How does a binder grip a surface that mixes greasy helical side chains, acidic groups and loops with exposed backbone? It has to cover the first without stranding the charges and hydrogen-bonding groups of the rest. That is the problem posed by our target, a head-tail connector protein from Limosilactobacillus.

Here is the target: MTVKSLTKFSADQVFMDNLKNYCKIDQNFDDDILIMMVDSAATLIATAISEGSNANLYYNEPRFKIAIMKQVKEDYYERGITADSYRPELSTGINGIINQLRSESSDEN

And here is the nanobody we start from: QVQLVETGGGLVQPGGSLRLSCTASGFTSSINYMTWYRQAPGKQRELVAVIITKSGLTNYTDSVRGRFTISRDNTKNMVYLQMNSLKPEDTAVYYCNVSGSDSWGQGTQVTVSS

Predicted starting complex, target first:
């Protein structure tokens, strides 16, 4: 156990179990990598919603949790870089979630 | 076959800096993430840092956070580990790895002593 959780998501064992089920991972060999991938994905997705925001602000938002799981699955299993020169930082499969959460955070504060 | 070559190790005094490099070649598929591990004598290999190649996001084990920086060259499948404020506890053989491959290089020795 050499990796400390940086977000509430990777510290939440129920979330990590759900993530492993979503990714169809039935072993523990990659648990440290998965913690690091979750924290990295959470940070990137939070910044994509609102620049520099703390990912823990979204801990109670189910759509944010789904976005993390989709992103980590892609990072863990994706066969590779698309053959072309450009590749988005985040999975295109979570763009809808990001756009929804952006529009909700654009209130008059 | 995946081939990994680590370089940049050496002998440094506490507080010193080193920059490790890893060249990864021989893939049949692209690299999804790259990692640095280290192994001290008589200890198990431990995870140090990870970089997600597509997003560029990084993460670190707590013992090195704020002192080490993992980075990569997108065009060359190279990964780096900048190690600052080195401590005797950082003494180990450092290995890179790609996407959980079973292939390992020879590693590069980092020795931190006064």
């Amino acid at each position: 156990m050499t990796v400390k959780s940086l977000t509430k998501f990777s510290a939440d064992q129920v979330f990590m179990d759900n993530l492993k089920n979503y990714c169809k991972i039935d072993q523990n060999f990659d648990d440290d990598i998965l913690i690091m991938m979750v924290d990295s994905a959470a940070t990137l997705i939070a910044t994509a919603i609102s620049e520099g925001s703390n990912a823990n602000l979204y801990y109670n938002e189910p759509r944010f949790k789904i976005a993390i799981m989709k992103q980590v699955k892609e990072d863990y299993y994706e066969r590779g870089i698309t053959a072309d020169s450009y590749r988005p930082e985040l999975s295109t499969g979570i763009n809808g979630i990001i756009n929804q959460l952006r529009s909700e955070s654009s209130d008059e504060n | 076959q995946v081939q990994l070559v680590e370089t940049g190790g050496g002998l440094v005094q506490p507080g010193g800096s080193l920059r490790l490099s890893c060249t990864a070649s021989g893939f049949t598929s692209s690299i999804n993430y790259m990692t640095w591990y280290r192994q001290a004598p008589g200890k198990q290999r431990e995870l140090v840092a990870v970089i997600i190649t597509k997003s560029g996001l990084t993460n670190y084990t707590d013992s090195v956070r704020g002192r080490f920086t993992i980075s990569r060259d997108n065009t060359k499948n190279m990964v780096y580990l900048q190690m600052n404020s080195l401590k005797p506890e950082d003494t180990a053989v450092y290995y890179c790895n790609v996407s959980g491959s079973d292939s390992w290089g020879q590693g590069t020795q980092v020795t931190v002593s006064s």

I number each chain sequentially, without an antibody scheme. Every structure and every change in binding here is computed rather than measured. At each step a script mutates the working design, our best binder so far, and the mutations are dropped unless I say we keep them.

We begin with S30->G, Y33->F, V50->L and K54->M. In CDR1, S30 hydrogen-bonds to the target's R79 backbone and Y33 lies against target I33 and M37. In CDR2, V50 meets target I33 and M36, and K54 forms a salt bridge with target E74. Following these mutations, predicted binding is enhanced, and we keep them all.

The binder shifts. F33 adds target Y76, L50 adds target M37, and M54 trades the salt bridge for packing against target E78, R79 and R87. The backbones of binder G30, I31 and M54 bond to target R79, G80 and R87, respectively. Closer fit to the loop plausibly helps, though no single mutation can take the credit.

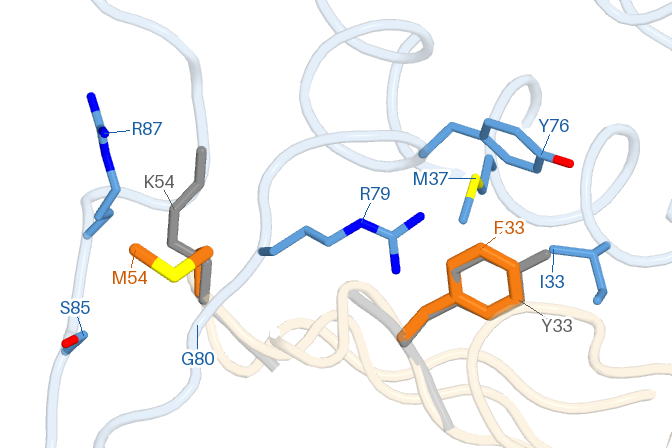
K54->M and Y33->F near target I33, M37, Y76 and R87, with old side chains gray, new ones orange and target residues blue. Each close-up shows one of several predicted models, with close polar atoms joined by dashes; the text counts only contacts that most of the models share.

Next come N32->K and N59->F. N32 hydrogen-bonds to the target's Y76 backbone, and N59 to its M36 backbone and S40. In this binder, the pair sharply reduces predicted binding. No reliable pose emerges, so I can only suspect that those small amides are hard to replace.

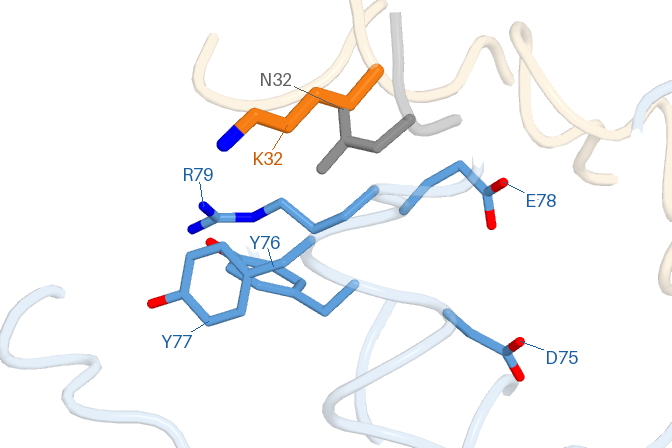
N32->K beside target Y76, Y77 and R79.

Now take G30->A, L50->F and D102->M. G30 bonds to target R79, L50 covers target I33, M36 and M37, and D102 has no steady partner. Carrying these, the binder forms a weaker modelled interaction than the working design does. F50 keeps the same neighbors and M102 reaches target Q27 and F29, but the backbone bonds to target R79 and G80 disappear, which may outweigh that gain.

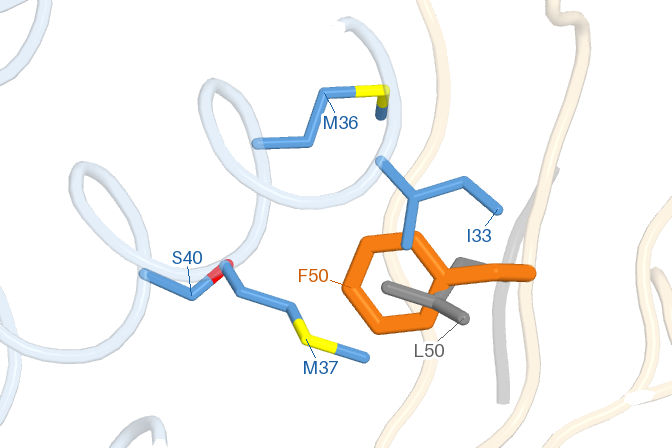
L50->F against target I33, M36 and M37.

This step combines G30->S, N32->K, F33->Y and M54->R, where the old residues hold target Y76 through R79, along with I33, M37 and R87. What they produce is far weaker predicted binding. The binder cannot be placed confidently; perhaps new positive charges sit badly near the target's arginines.

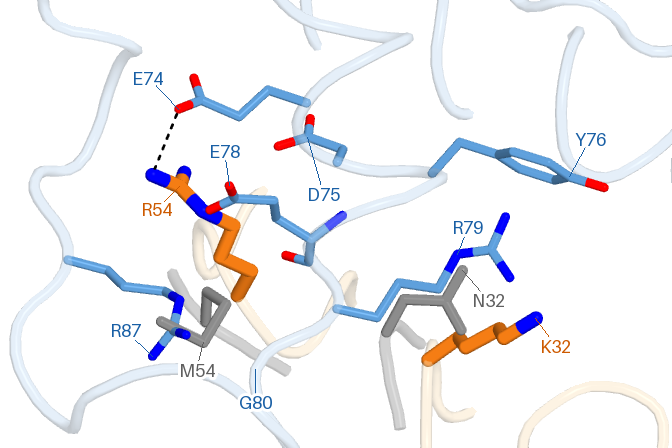
M54->R and N32->K near target Y76, R79 and R87.

Consider S29->N, L50->I, T53->V and N59->Y. S29 grazes target R79 and I81, T53 touches target G80, and L50 and N59 share target M36. Due to these mutations, the modelled interaction is badly undermined. I50 keeps its partners, while Y59 bonds to target D75 instead of M36 and S40, possibly a poor exchange.

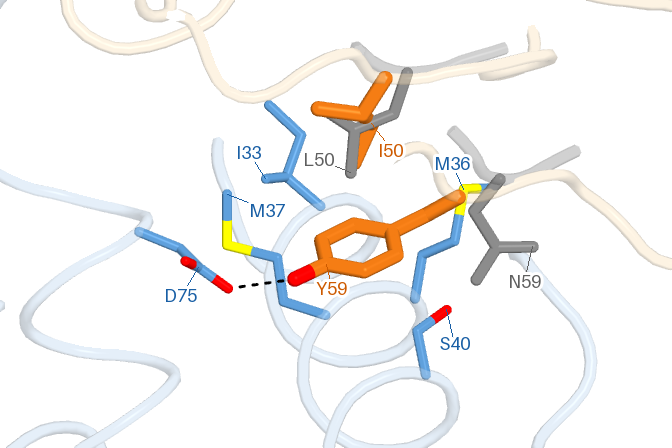
N59->Y and L50->I near target M36, S40 and D75.

We turn to F33->Y, S99->D and G100->N. F33 rests on target I33, M37 and Y76, while S99 and G100, in CDR3, brush target R79 and D30. Following this step, predicted binding is greatly reduced. The pose moves, and although both new CDR3 residues engage target R79, Y33 retains only target M37. CDR1 also loses its bonds to target Y76 and G80, a likely cost.

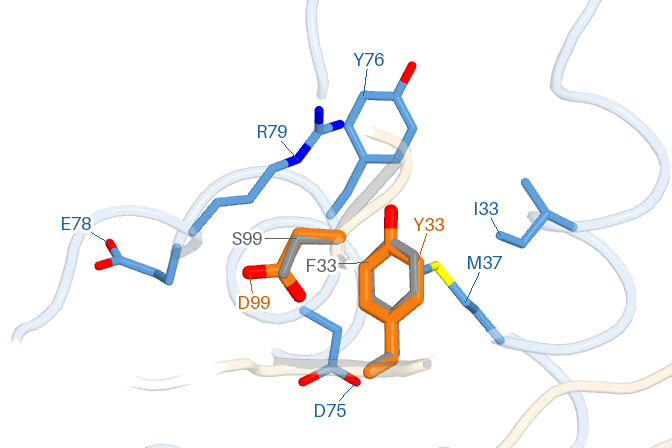
F33->Y and S99->D near target M37, Y76 and R79.

What about N32->R with F33->Y? Both old residues touch target Y76. In this binder, the pair greatly reduces predicted binding, leaving no trustworthy pose. Arginine may be too long for a spot where asparagine lies against the target's backbone.

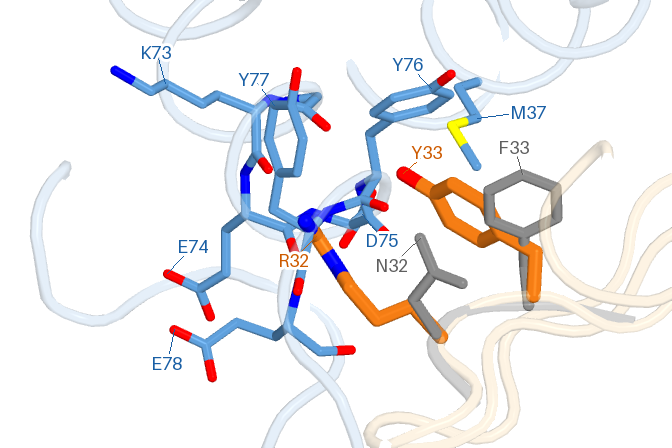
N32->R and F33->Y overlaid on the earlier pose, near target M37, Y76 and Y77.

Then we have G30->I, L50->M, S55->T and S99->A. G30 and S99 meet target R79, L50 the hydrophobic helix patch, and S55 target E89. With these, the binder's modelled interaction is much weaker than the working design's. No dependable structure results, but a branched residue replacing glycine could strain CDR1.

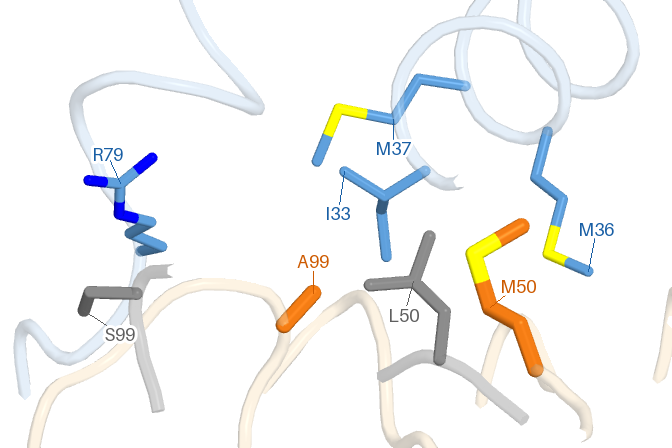
L50->M and S99->A with target I33, M36, M37 and R79.

Next are F33->N and T35->V. Both old residues touch target I33, and F33 also reaches target M37 and Y76. What this produces is essentially unaltered predicted binding, so the working design stays. N33 keeps target M37 and bonds to the target's D75 backbone, and CDR3 picks up target F29 and D30. Those gains may offset the lost contacts with target Y76.

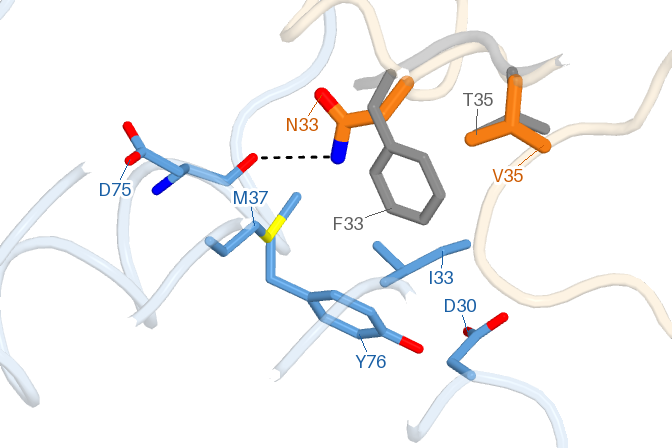
F33->N and T35->V near target I33, M37 and D75.

Now come G30->A, I31->V, I52->W and N59->S, whose original residues contact target R79, G80, D75 and M36, respectively. Due to this set, the predicted interaction is severely undermined. Without a credible pose I can only guess that tryptophan overfills the space beside target D75.

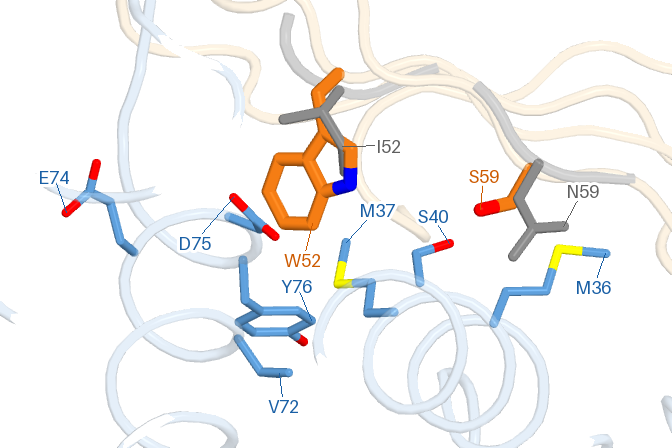
I52->W and N59->S overlaid on the earlier pose, near target M36, S40 and D75.

Take G30->P and L57->F. G30 bonds through its backbone to target R79, and L57 leans on target S40 and L44. Following these mutations, predicted binding falls steeply. F57 keeps both neighbors, but the bonds from binder positions 30 and 31 vanish, although binder N32 gains one to target G80. Proline, rigid and lacking an amide hydrogen, probably disturbs the pairing of the loops.

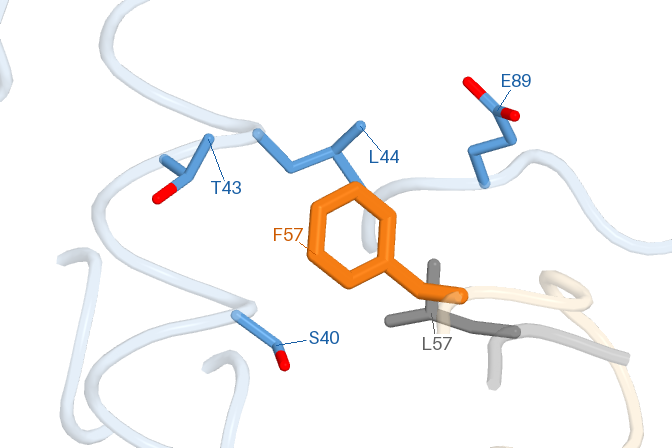
L57->F beside target S40 and L44.

We move to G30->E, F33->M and N59->H. G30 holds target R79, F33 target I33, M37 and Y76, and N59 target M36 and S40. In this binder, the trio greatly reduces expected binding. No pose is convincing, so contacts cannot tell us which mutation is responsible.

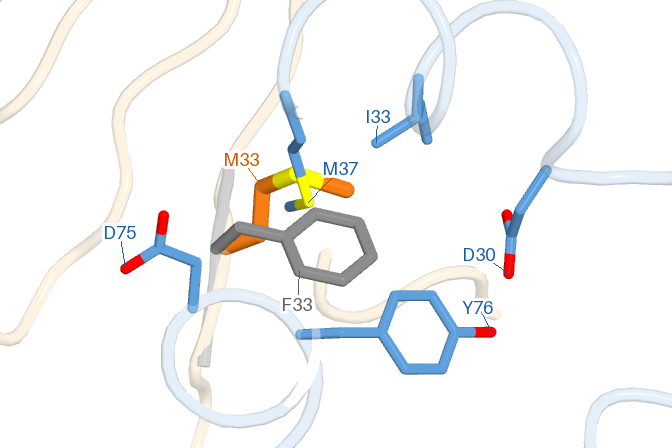
F33->M overlaid on the earlier pose, near target I33, M37 and Y76.

Here are S29->N and L57->V. S29 only skims target R79 and I81, and L57 sits on target S40 and L44. Carrying this pair, the binder forms a stronger predicted interaction than the working design, and we keep both. N29 settles against target R79, while V57 holds target L44 and exchanges S40 for E89. Either could improve the fit, though S29->N also appeared in an earlier losing set.

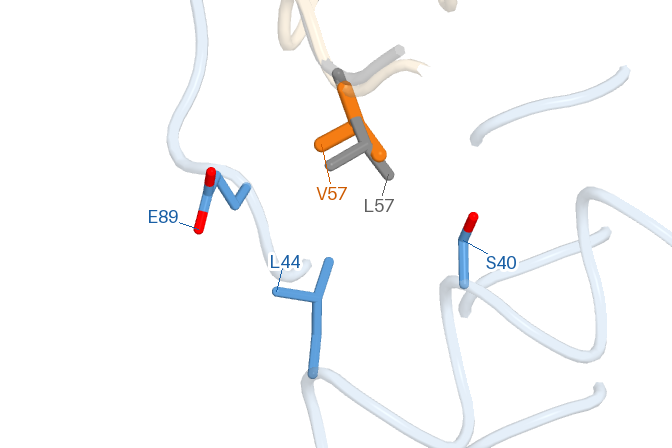
L57->V among target S40, L44 and E89.

On that background come F33->W, L50->N, S55->Y and N59->G. F33, L50 and N59 cover the helix around target M36 and M37, and S55 lightly touches target R87 through E89. What they produce is much weaker computed binding, with no reliable pose. Stripping packing from the helix while adding bulky rings is a plausible cause.

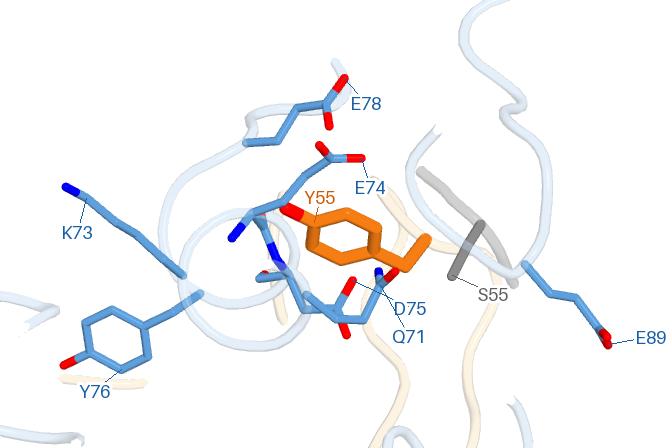
S55->Y overlaid on the earlier pose, near target E74, D75 and E89.

Consider N29->L, G30->P and G100->L. N29 and G30 both engage target R79, and G100 grazes target D30. Due to these changes, the modelled interaction is heavily undermined. L100 reaches target Y76 and P30 rests on target R79 and G80, but L29 loses touch. As with the earlier proline, the backbone bonds to that loop are gone, which likely matters.

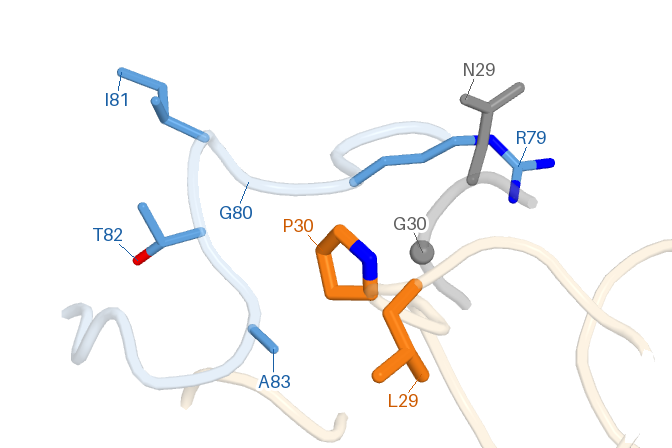
G30->P and N29->L beside target R79, G80 and I81.

Now try G30->D, I31->Q and L50->Y. G30 and I31 bond to target R79 and G80, and L50 spans target I33, M36 and M37. Following this step, predicted binding is much reduced. The binder shifts, neither new CDR1 residue holds a steady contact, and Y50 retains only target M36. Both the loop and the helix seem to fit less well.

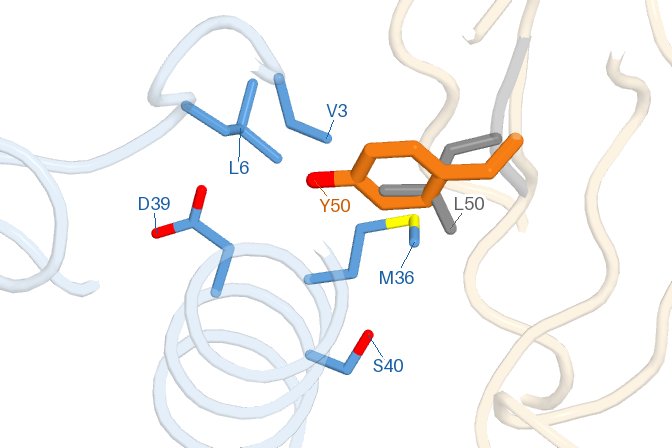
L50->Y near target M36, D39 and S40.

Next we have N29->A, I31->V, I52->W and T53->S. N29 touches target R79, I31 and T53 target G80, and I52 target M37 and D75. In this binder, the set sharply reduces predicted binding, and no pose is dependable. Crowding by tryptophan is again my suspicion, but I31->V accompanies it both times.

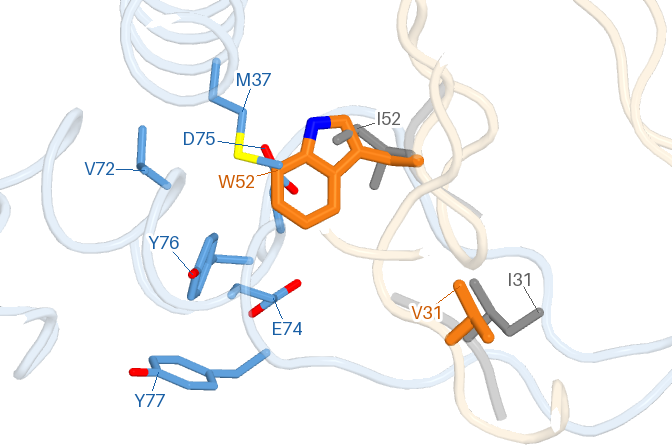
I52->W and I31->V overlaid on the earlier pose, near target M37, D75 and Y76.

Then come N32->D, F33->I and S55->A. N32 bonds to the target's Y76 backbone, F33 lies against that same residue, and S55 skims target R87 through E89. With these, the binder's computed interaction is far weaker than the working design's. Its placement is uncertain, but aspartate cannot donate a side-chain hydrogen bond as asparagine does, which may contribute.

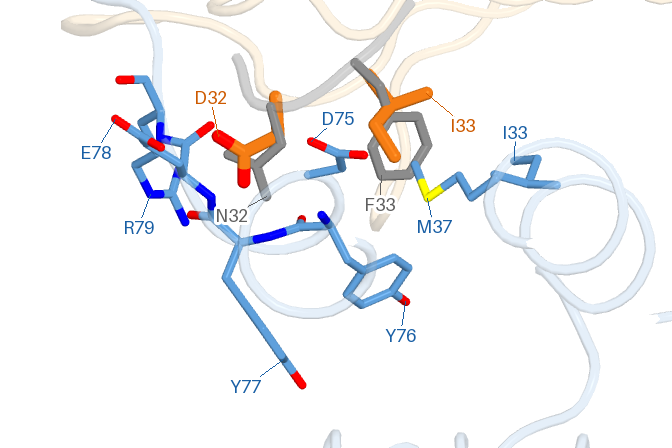
F33->I and N32->D overlaid on the earlier pose, near target M37, Y76 and R79.

Take T53->V, S55->R and G100->A. T53 rests on target G80, S55 brushes target R87 through E89, and G100 hardly reaches target D30. What these produce is tighter predicted binding, and we keep them. R55 forms salt bridges with target E74 and D75 and hydrogen-bonds to the backbone of target P88 and L90. V53 and A100 make only glancing contacts, while binder N74 and S99 gain bonds to target A83 and R79. A long cation reaching an acidic patch is the likeliest explanation, though it is never tested alone.

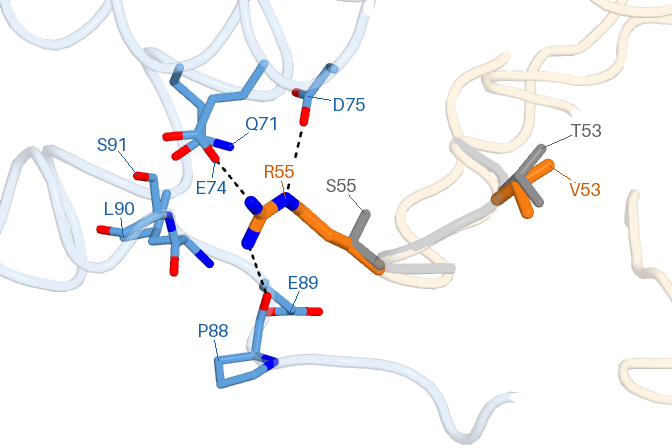
S55->R and T53->V near target E74, D75, P88 and L90.

That gives our best design, predicted to bind far better than the start, with a confidently modelled interface: QVQLVETGGGLVQPGGSLRLSCTASGFTNGINFMTWYRQAPGKQRELVALIIVMRGVTNYTDSVRGRFTISRDNTKNMVYLQMNSLKPEDTAVYYCNVSASDSWGQGTQVTVSS

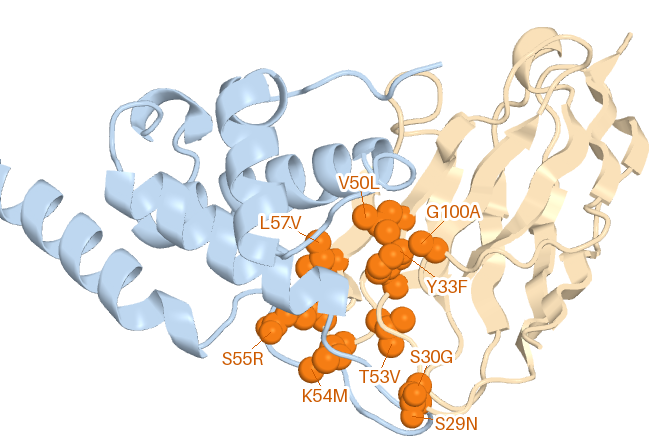
The whole final complex, with the target pale blue, the binder pale orange and side chains that differ from the start as orange spheres.

So what does this target want? The predictions favor hydrophobic side chains over its I33, M36 and M37, supplied by binder F33, L47 and L50, although asparagine at 33 is tolerated alongside T35->V. They favor a CDR1 that pairs its backbone with target R79 and G80, using glycine at 30, and small amides at binder 32 and 59 that bond to the target's backbone. In CDR2, they favor methionine at 54 against the target's loop, compact valine at 57, and arginine at 55 facing target E74 and D75.

They argue against replacing binder G30, putting a charge at 32, swapping out N59, or placing aromatic rings at 50 and 52. Those warnings all come from mutations made in groups, so treat each as an inference.